# Minibinder design against a ricin-type beta-trefoil lectin domain protein

The target is a ricin-type beta-trefoil lectin domain protein from Streptomycetaceae.

Target sequence: MTRHTKLTAVLLATASLALAAPSAGATTNTASDFGPAEIRTGMYAGPDDLCLEVADSRTDDGAPVRIATCTGGDNQKWTQSANGWINLHSSKCLEIPAFSTTPGTQADQWTCNSGANQAWTDPNVSHSGTPRHIVNANSGLSLDVAGGVIADGTPVIQWDFHAGDNQFWHYNPDKGPF

Starting binder sequence: MSKRKFTREEKKVIFKLHVLKDSIKRYEAGKMSERSFKALLKNLKKLVREFFETKKLSDDEFIKLVKSI

Folding the sequences together gives this model.
Amino acid sequence: MTRHTKLTAVLLATASLALAAPSAGATTNTASDFGPAEIRTGMYAGPDDLCLEVADSRTDDGAPVRIATCTGGDNQKWTQSANGWINLHSSKCLEIPAFSTTPGTQADQWTCNSGANQAWTDPNVSHSGTPRHIVNANSGLSLDVAGGVIADGTPVIQWDFHAGDNQFWHYNPDKGPF
Amino acid sequence: MSKRKFTREEKKVIFKLHVLKDSIKRYEAGKMSERSFKALLKNLKKLVREFFETKKLSDDEFIKLVKSI
Repeated sequence: MTRHTKLTAVLLATASLALAAPSAGATTNTASDFGPAEIRTGMYAGPDDLCLEVADSRTDDGAPVRIATCTGGDNQKWTQSANGWINLHSSKCLEIPAFSTTPGTQADQWTCNSGANQAWTDPNVSHSGTPRHIVNANSGLSLDVAGGVIADGTPVIQWDFHAGDNQFWHYNPDKGPF
Repeated sequence: MSKRKFTREEKKVIFKLHVLKDSIKRYEAGKMSERSFKALLKNLKKLVREFFETKKLSDDEFIKLVKSI
């Protein structure tokens, strides 16, 4: 079997999937707000998923956001709405601090203020139940697990989009955010 | 043709190729920075070469391939 056989098979399969291809996400924010839901690491559900959280269940402005073992705790649950991505425990918004446009800046939580640094979009992903690529409206940078280290406590940062597995997320529970 | 089950890794690669196809449109429309587009292109060229054991392609050759999907 030639080394090009796998590529040909995938290209033929993607052409066939054009009829069932993921739709460009017209309504990731459907008629109802989504959540509360866990935002989990990785493109698809798996046994090694970790959860986006506000560290240590903090409720203060500037508390860091990281990934951690999923506990079911409210600091690991988020509601997406027109007013931002709101942590269930603190009622504060996911943000990139100080309107930073610097790759590597760690996300934190802050009092919701409708600032562009608290606005997030998913420009390239399909509808509910599929991987999410999450982009900060101020910086244009992607929500990223630092260094690709899928481990308890790893910081969540903004970084240049490169489509690594550490730049995709999925939501849980099954009531699908969109 | 019959529907073939994709492995988890195949699903990942297929999804990322669709993401790149959309990103080419965004880049050509001036809605994506050159730095981000080049990083994306570099990583997906490497992914495709390693996953499918294919020859190296130039940026233009790879973009043409992705647009044809």

None of these binders has been made or tested, so all structures and binding effects are predictions.

## Binder helices 1 and 2 and the target's aspartates

The first mutant is R26->I/S36->M/F52->Q. In the starting binder, R26 on helix 1 rests against target P123. On helix 2, S36 hydrogen-bonds to target D160 and F52 lies against target K6, L7 and V10. The predicted effect is weaker binding. M36 touches D160 without the hydrogen bond, I26 and Q52 have no stable contacts, and the binder shifts. Any of these losses could contribute.

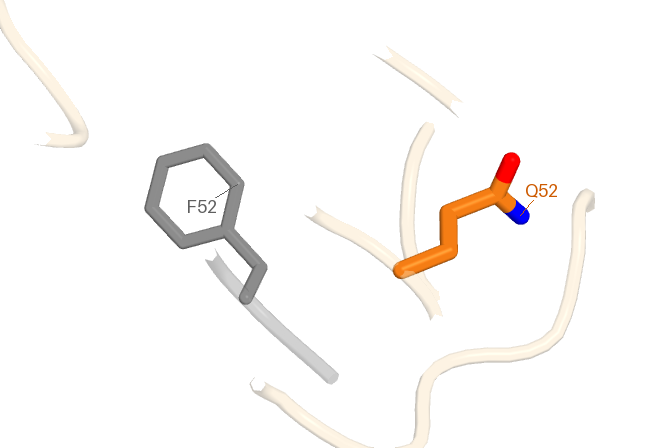
F52->Q with the old binder overlaid on the new pose, the old side chain gray and the new orange; target residues, blue in other close-ups, are too distant to draw. The close-ups each come from a single predicted structure, whose polar contacts are dashed; the text follows the consensus of the predictions, so the two can differ.

R35->Y replaces a helix 2 arginine that forms a salt bridge with target D160. With it, the binder is predicted to grip worse than the starting design. Tyrosine still touches D160 but cannot pair with its charge, which suggests that contact alone is not enough here.

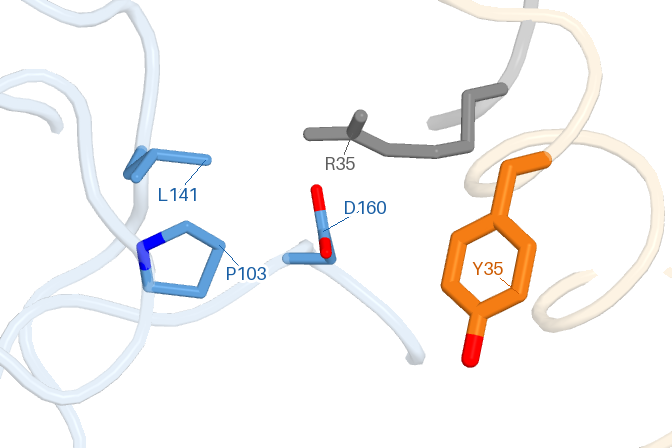
R35->Y with target P103, L141 and D160.

F52->Q, now alone, removes the ring that lies against target K6, L7 and V10. The computed result is a loss relative to the starting design. Glutamine only grazes L7, and the binder moves, taking its F6 off target A13 and L17 and its I14 off target T14. A polar amide is probably a poor match for this largely nonpolar patch.

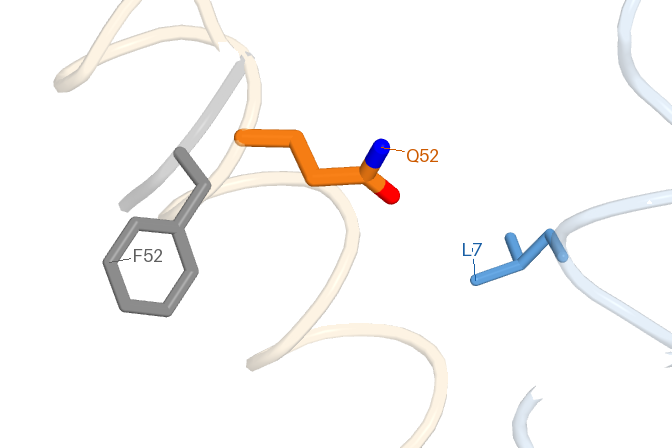
F52->Q near target L7, with the old binder overlaid on the new pose.

K11->R changes a helix 1 lysine that leans on target Y44. The predicted verdict is steady binding, and the mutation is not kept. Arginine preserves both the positive charge and the Y44 contact, which may be why the exchange matters little.

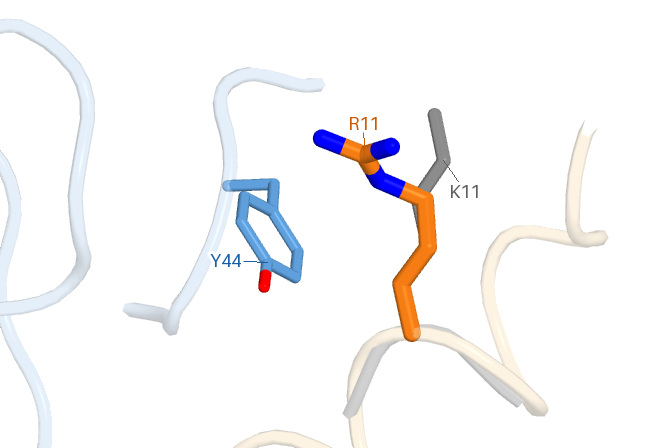
K11->R with target Y44.

K12->L alters the next residue, which touches target M43 and Y44 and forms a salt bridge with target D165. Binding is expected to get weaker. Of those partners, leucine keeps only M43, and the binder shifts. Lysine seems suited to the site because its long chain meets nonpolar groups while its tip pairs with the aspartate.

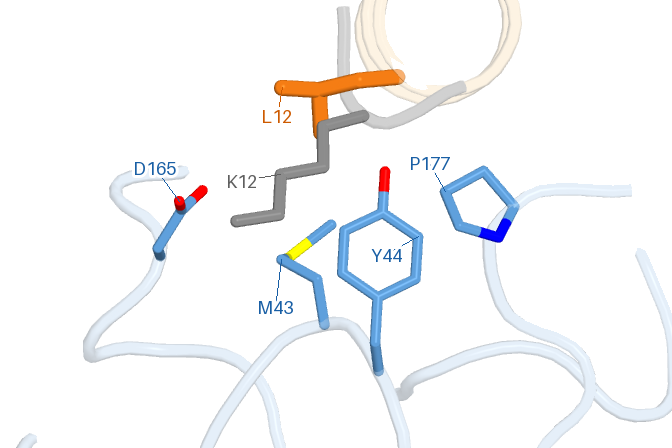
K12->L with target M43, Y44, D165 and P177.

F52->Y adds a hydroxyl to the binder ring beside target K6, L7 and V10. The modelled grip is worse than that of the starting design. Tyrosine holds no lasting contact, and the binder moves. As with glutamine, added polarity appears unwelcome, even when the ring is retained.

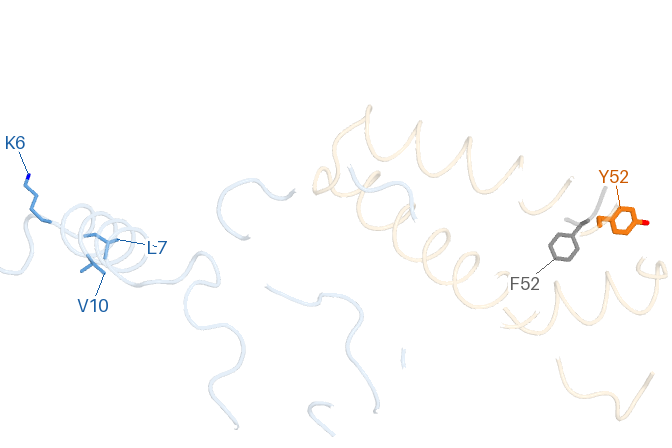
F52->Y with target K6, L7 and V10.

R35->G removes the side chain paired with target D160. The prediction is a loss against the starting binder, which remains the best design so far. Glycine makes no stable contact and the pose changes. The missing salt bridge is a likely cause shared with the tyrosine mutant, and glycine may also loosen helix 2.

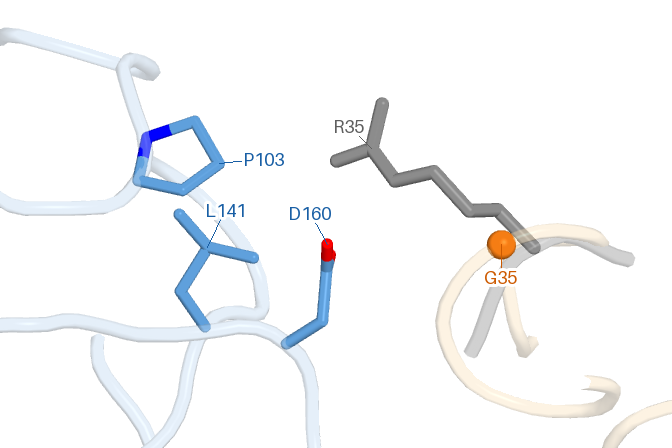
R35->G with target P103, L141 and D160.

## The target's N-terminal segment and the loop around F161

F6->Y/T54->V/L65->D changes three residues facing the target's N-terminal segment. Binder loop residues F6 and T54 touch the target at A13 and L17 and at L7, respectively, while L65 on helix 3 meets target L11. Predicted binding improves, and this becomes the best design so far, with all three mutations carried forward.

Y6 now lies against target A13 and T14, and V54 and D65 both touch target L7. Binder L17 picks up target L11, while binder F52 loses target K6 and L7. Valine may suit the nearby leucine better than threonine does, but the gain cannot be assigned to any one mutation.

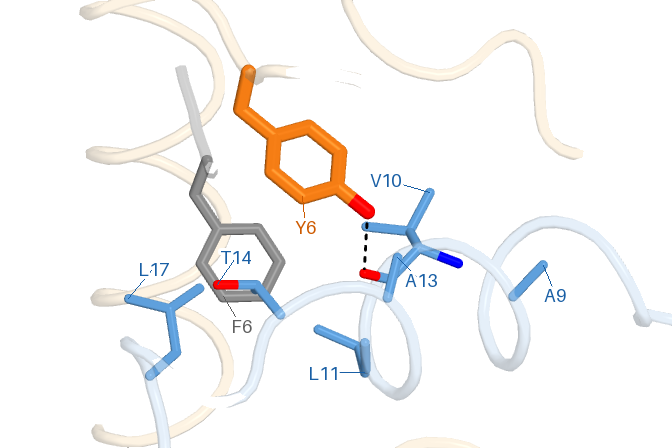
F6->Y with target A9, V10, L11, A13, T14 and L17.

Y6->F/L40->F/V48->F reverts position 6, which touches target A13 and T14, and enlarges two helix 2 residues. Of these, L40 sits against target F161, H162 and A163, and V48 against target L7. The expected effect is much weaker binding. F6 meets target L17, F40 keeps the same partners, and F48 adds target V10. These contacts do not explain so large a drop, though the bulkier rings may fit poorly.

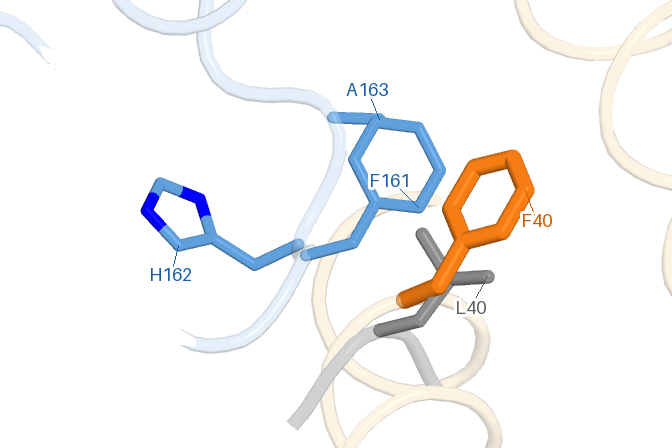
L40->F with target F161, H162 and A163.

In E9->K/L17->Y/L57->R, the original binder E9 sits near the like charge of target D165, binder L17 on the same helix touches target L11, and loop residue L57 has no regular partner. This mutant is predicted to grip far worse than the best design so far. None of the new side chains holds a contact, and the binder shifts, its K12 losing packing against target Y44 and its K16 against target A163. Any relief of charge repulsion is apparently outweighed.

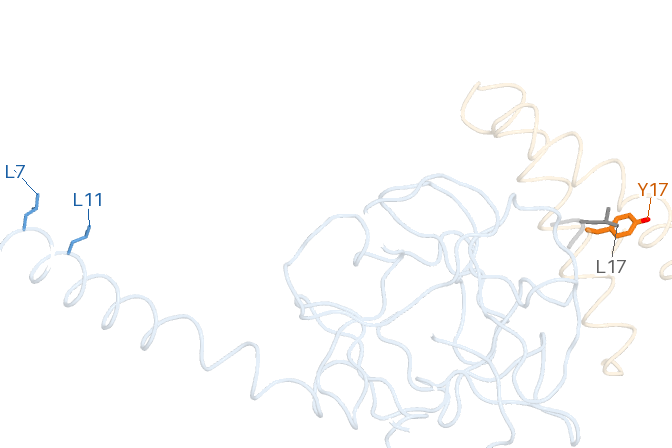
Binder L17->Y with target L7 and L11.

K11->R returns in a design where the lysine has no stable target contact. The computed result is parity with the best design so far, and lysine stays. Arginine finds no partner either, consistent with a position that contributes little in this pose.

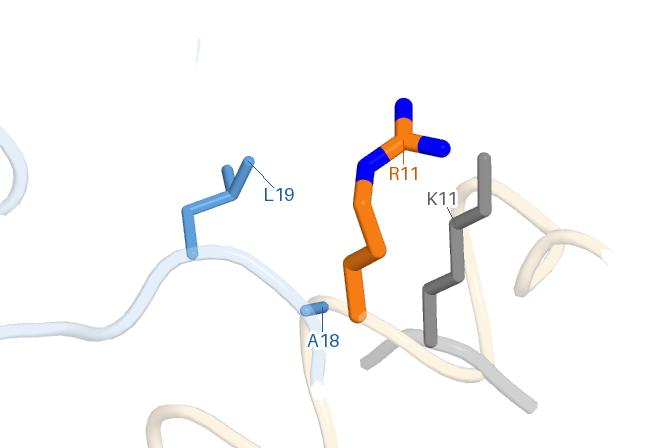
K11->R with target A18 and L19.

D22->W/R35->T/F52->Q replaces a helix 1 aspartate hydrogen-bonded to target S126, the arginine paired with target D160, and the ring on target V10. The predicted verdict is greatly worsened binding. In a shifted pose, W22 spreads over target P123, N124, H133 and F161, but T35 loses hold and Q52 only brushes target L7. The new packing probably cannot offset changes at 35 and 52, both sensitive when mutated alone.

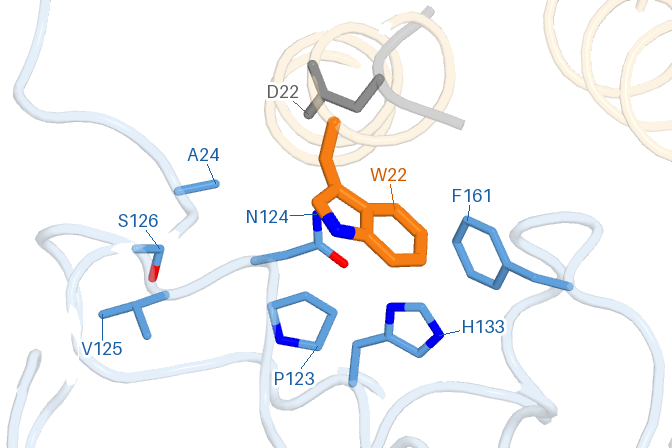
D22->W with target residues including P123, N124, S126, H133 and F161.

L40->E puts an acid in place of the helix 2 leucine lying against target F161, H162 and A163. Binding is predicted to get stronger, and E40 joins the best design so far. Glutamate keeps the same partners, and neighbouring binder A39 gains contact with H162. Its methylene groups may preserve the packing while its carboxylate suits the polar histidine, although no new hydrogen bond or salt bridge from E40 appears.

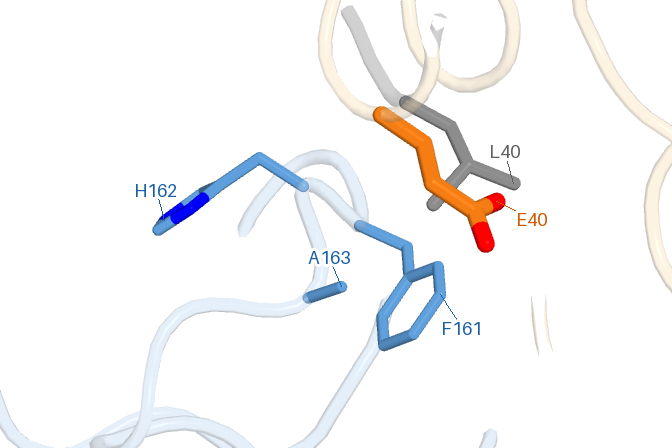
L40->E with target F161, H162 and A163.

M32->F/E40->Y/I69->M exchanges that glutamate on target F161 to A163, along with two binder loop residues: M32, which grazes target F161, and I69, which touches target T8. The modelled grip is far worse. F32 remains marginal, Y40 keeps the same partners and M69 meets target L11. Elsewhere, binder H18 gains a hydrogen bond to target T14, while binder V19 and V48 lose target F168 and L7. A ring at 40 may be unfavorable, but neither aromatic substitution is tried alone.

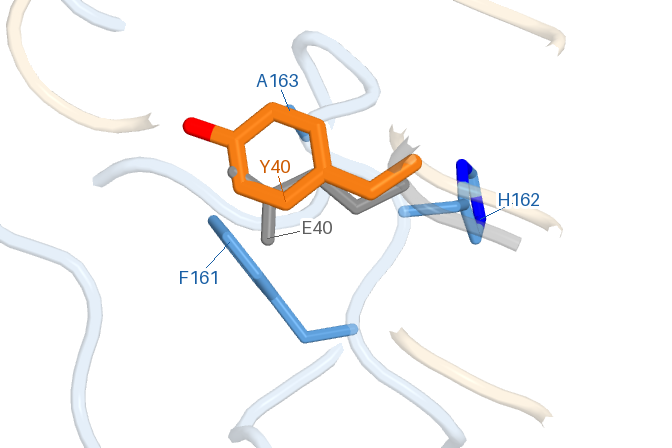
E40->Y with target F161, H162 and A163.

## Binder loops and adjoining helices

K56->G trims a binder loop residue with no lasting target contact. The predicted result is a loss relative to the best design so far. Glycine makes no contact either, yet the binder shifts, and its K16 and R35 lose packing against target A163 and D160. The effect is presumably indirect, perhaps through a more flexible loop.

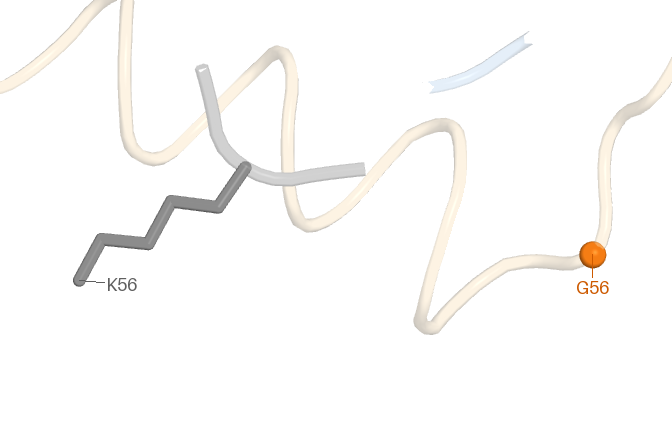
K56->G with the old binder overlaid on the new pose and no target residue near enough to draw.

L44->G removes a helix 2 side chain that only skims target A163. The computed verdict is sharply worsened binding. Glycine has no stable contact and the pose changes. So slight a contact hardly accounts for the drop; more likely, leucine supports the binder's fold and glycine destabilizes the helix.

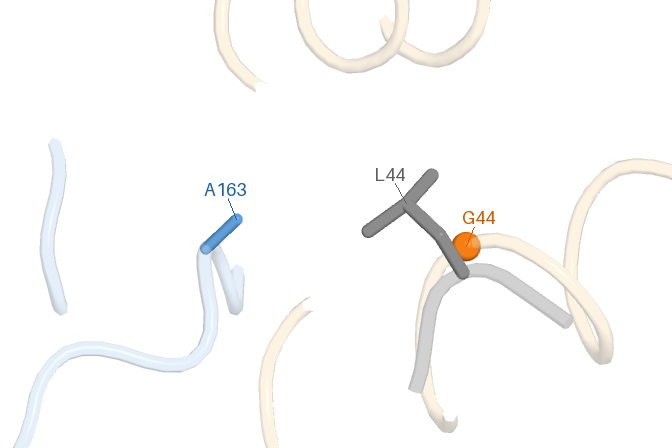
L44->G with target A163.

Y6->V/L17->E/D65->N changes binder Y6 on target T14, binder L17 on target L11, and binder D65 at the fringe of target L7 and T8. The expected effect is weaker binding. The binder shifts, V6 has no regular partner, and E17 and N65 merely brush target T8 and T5. Giving up a leucine pairing for a charged side chain is one plausible cause.

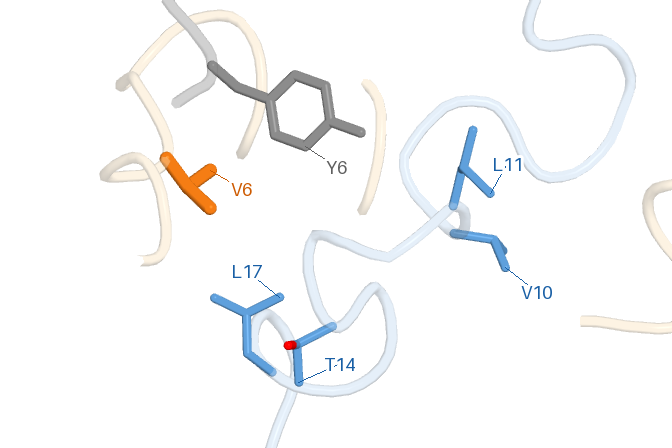
Y6->V with target V10, L11, T14 and L17.

D22->H/E40->M/V54->T replaces the glutamate on target F161 to A163, plus binder D22 and V54, which lightly touch target N124 and L7. This mutant is predicted to grip far worse than the best design so far. M40 keeps H162 and A163 but loses F161, H22 and T54 hold no contacts, and the pose shifts. The result fits a preference for glutamate at 40, though the other mutations may share the blame.

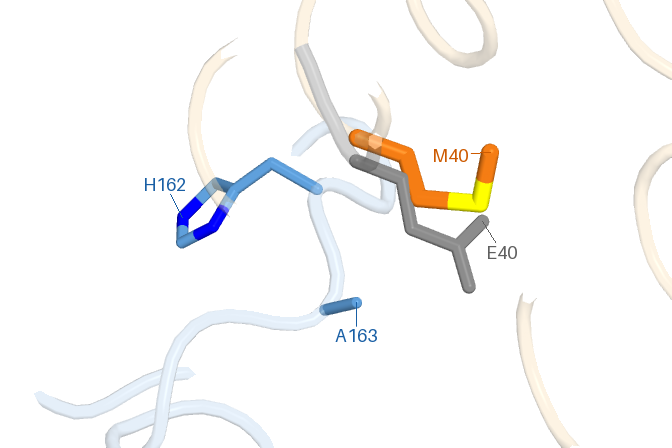
E40->M with target H162 and A163, the old binder overlaid on the new pose.

## The whole interface

The best design overall carries F6->Y/L40->E/T54->V/L65->D. It is predicted to bind far better than the starting binder, and its interface is modelled with confidence.

Final binder sequence: MSKRKYTREEKKVIFKLHVLKDSIKRYEAGKMSERSFKAELKNLKKLVREFFEVKKLSDDEFIKDVKSI

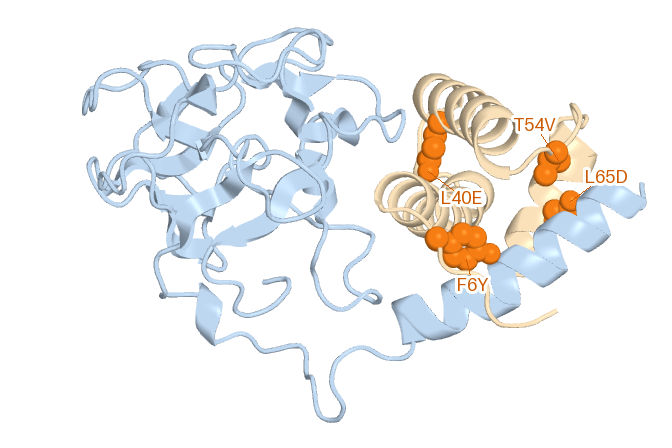
The final complex, with the target pale blue, the binder pale orange and the side chains that differ from the start shown as orange spheres.

The predictions favor long, positive side chains opposite the target's aspartates: binder K12 and K16 pair with D165, and binder R35 with D160. Single mutations support this at 12 and 35. Nearby, binder S36 hydrogen-bonds to target D160, and glutamate is preferred to leucine at binder position 40, against target F161 to A163.

Nonpolar contacts carry much of the rest. Binder F15 and V19, never varied, cover target M43, P131, F161 and F168. Binder I14 and L17 meet target L11, and binder V48 and F62 meet target L7. Phenylalanine is favored at 52 in the starting binder, although it has no stable contact in the final model. Binder Y6, V54 and D65 are supported only as a set, while position 11 accepts lysine or arginine.

The predictions argue against removing the salt bridges, making position 52 more polar, or placing glycine at 44 or 56, even though those two residues make little or no target contact. Aromatic residues at 40 are also suspect, on the weaker evidence of combined mutations.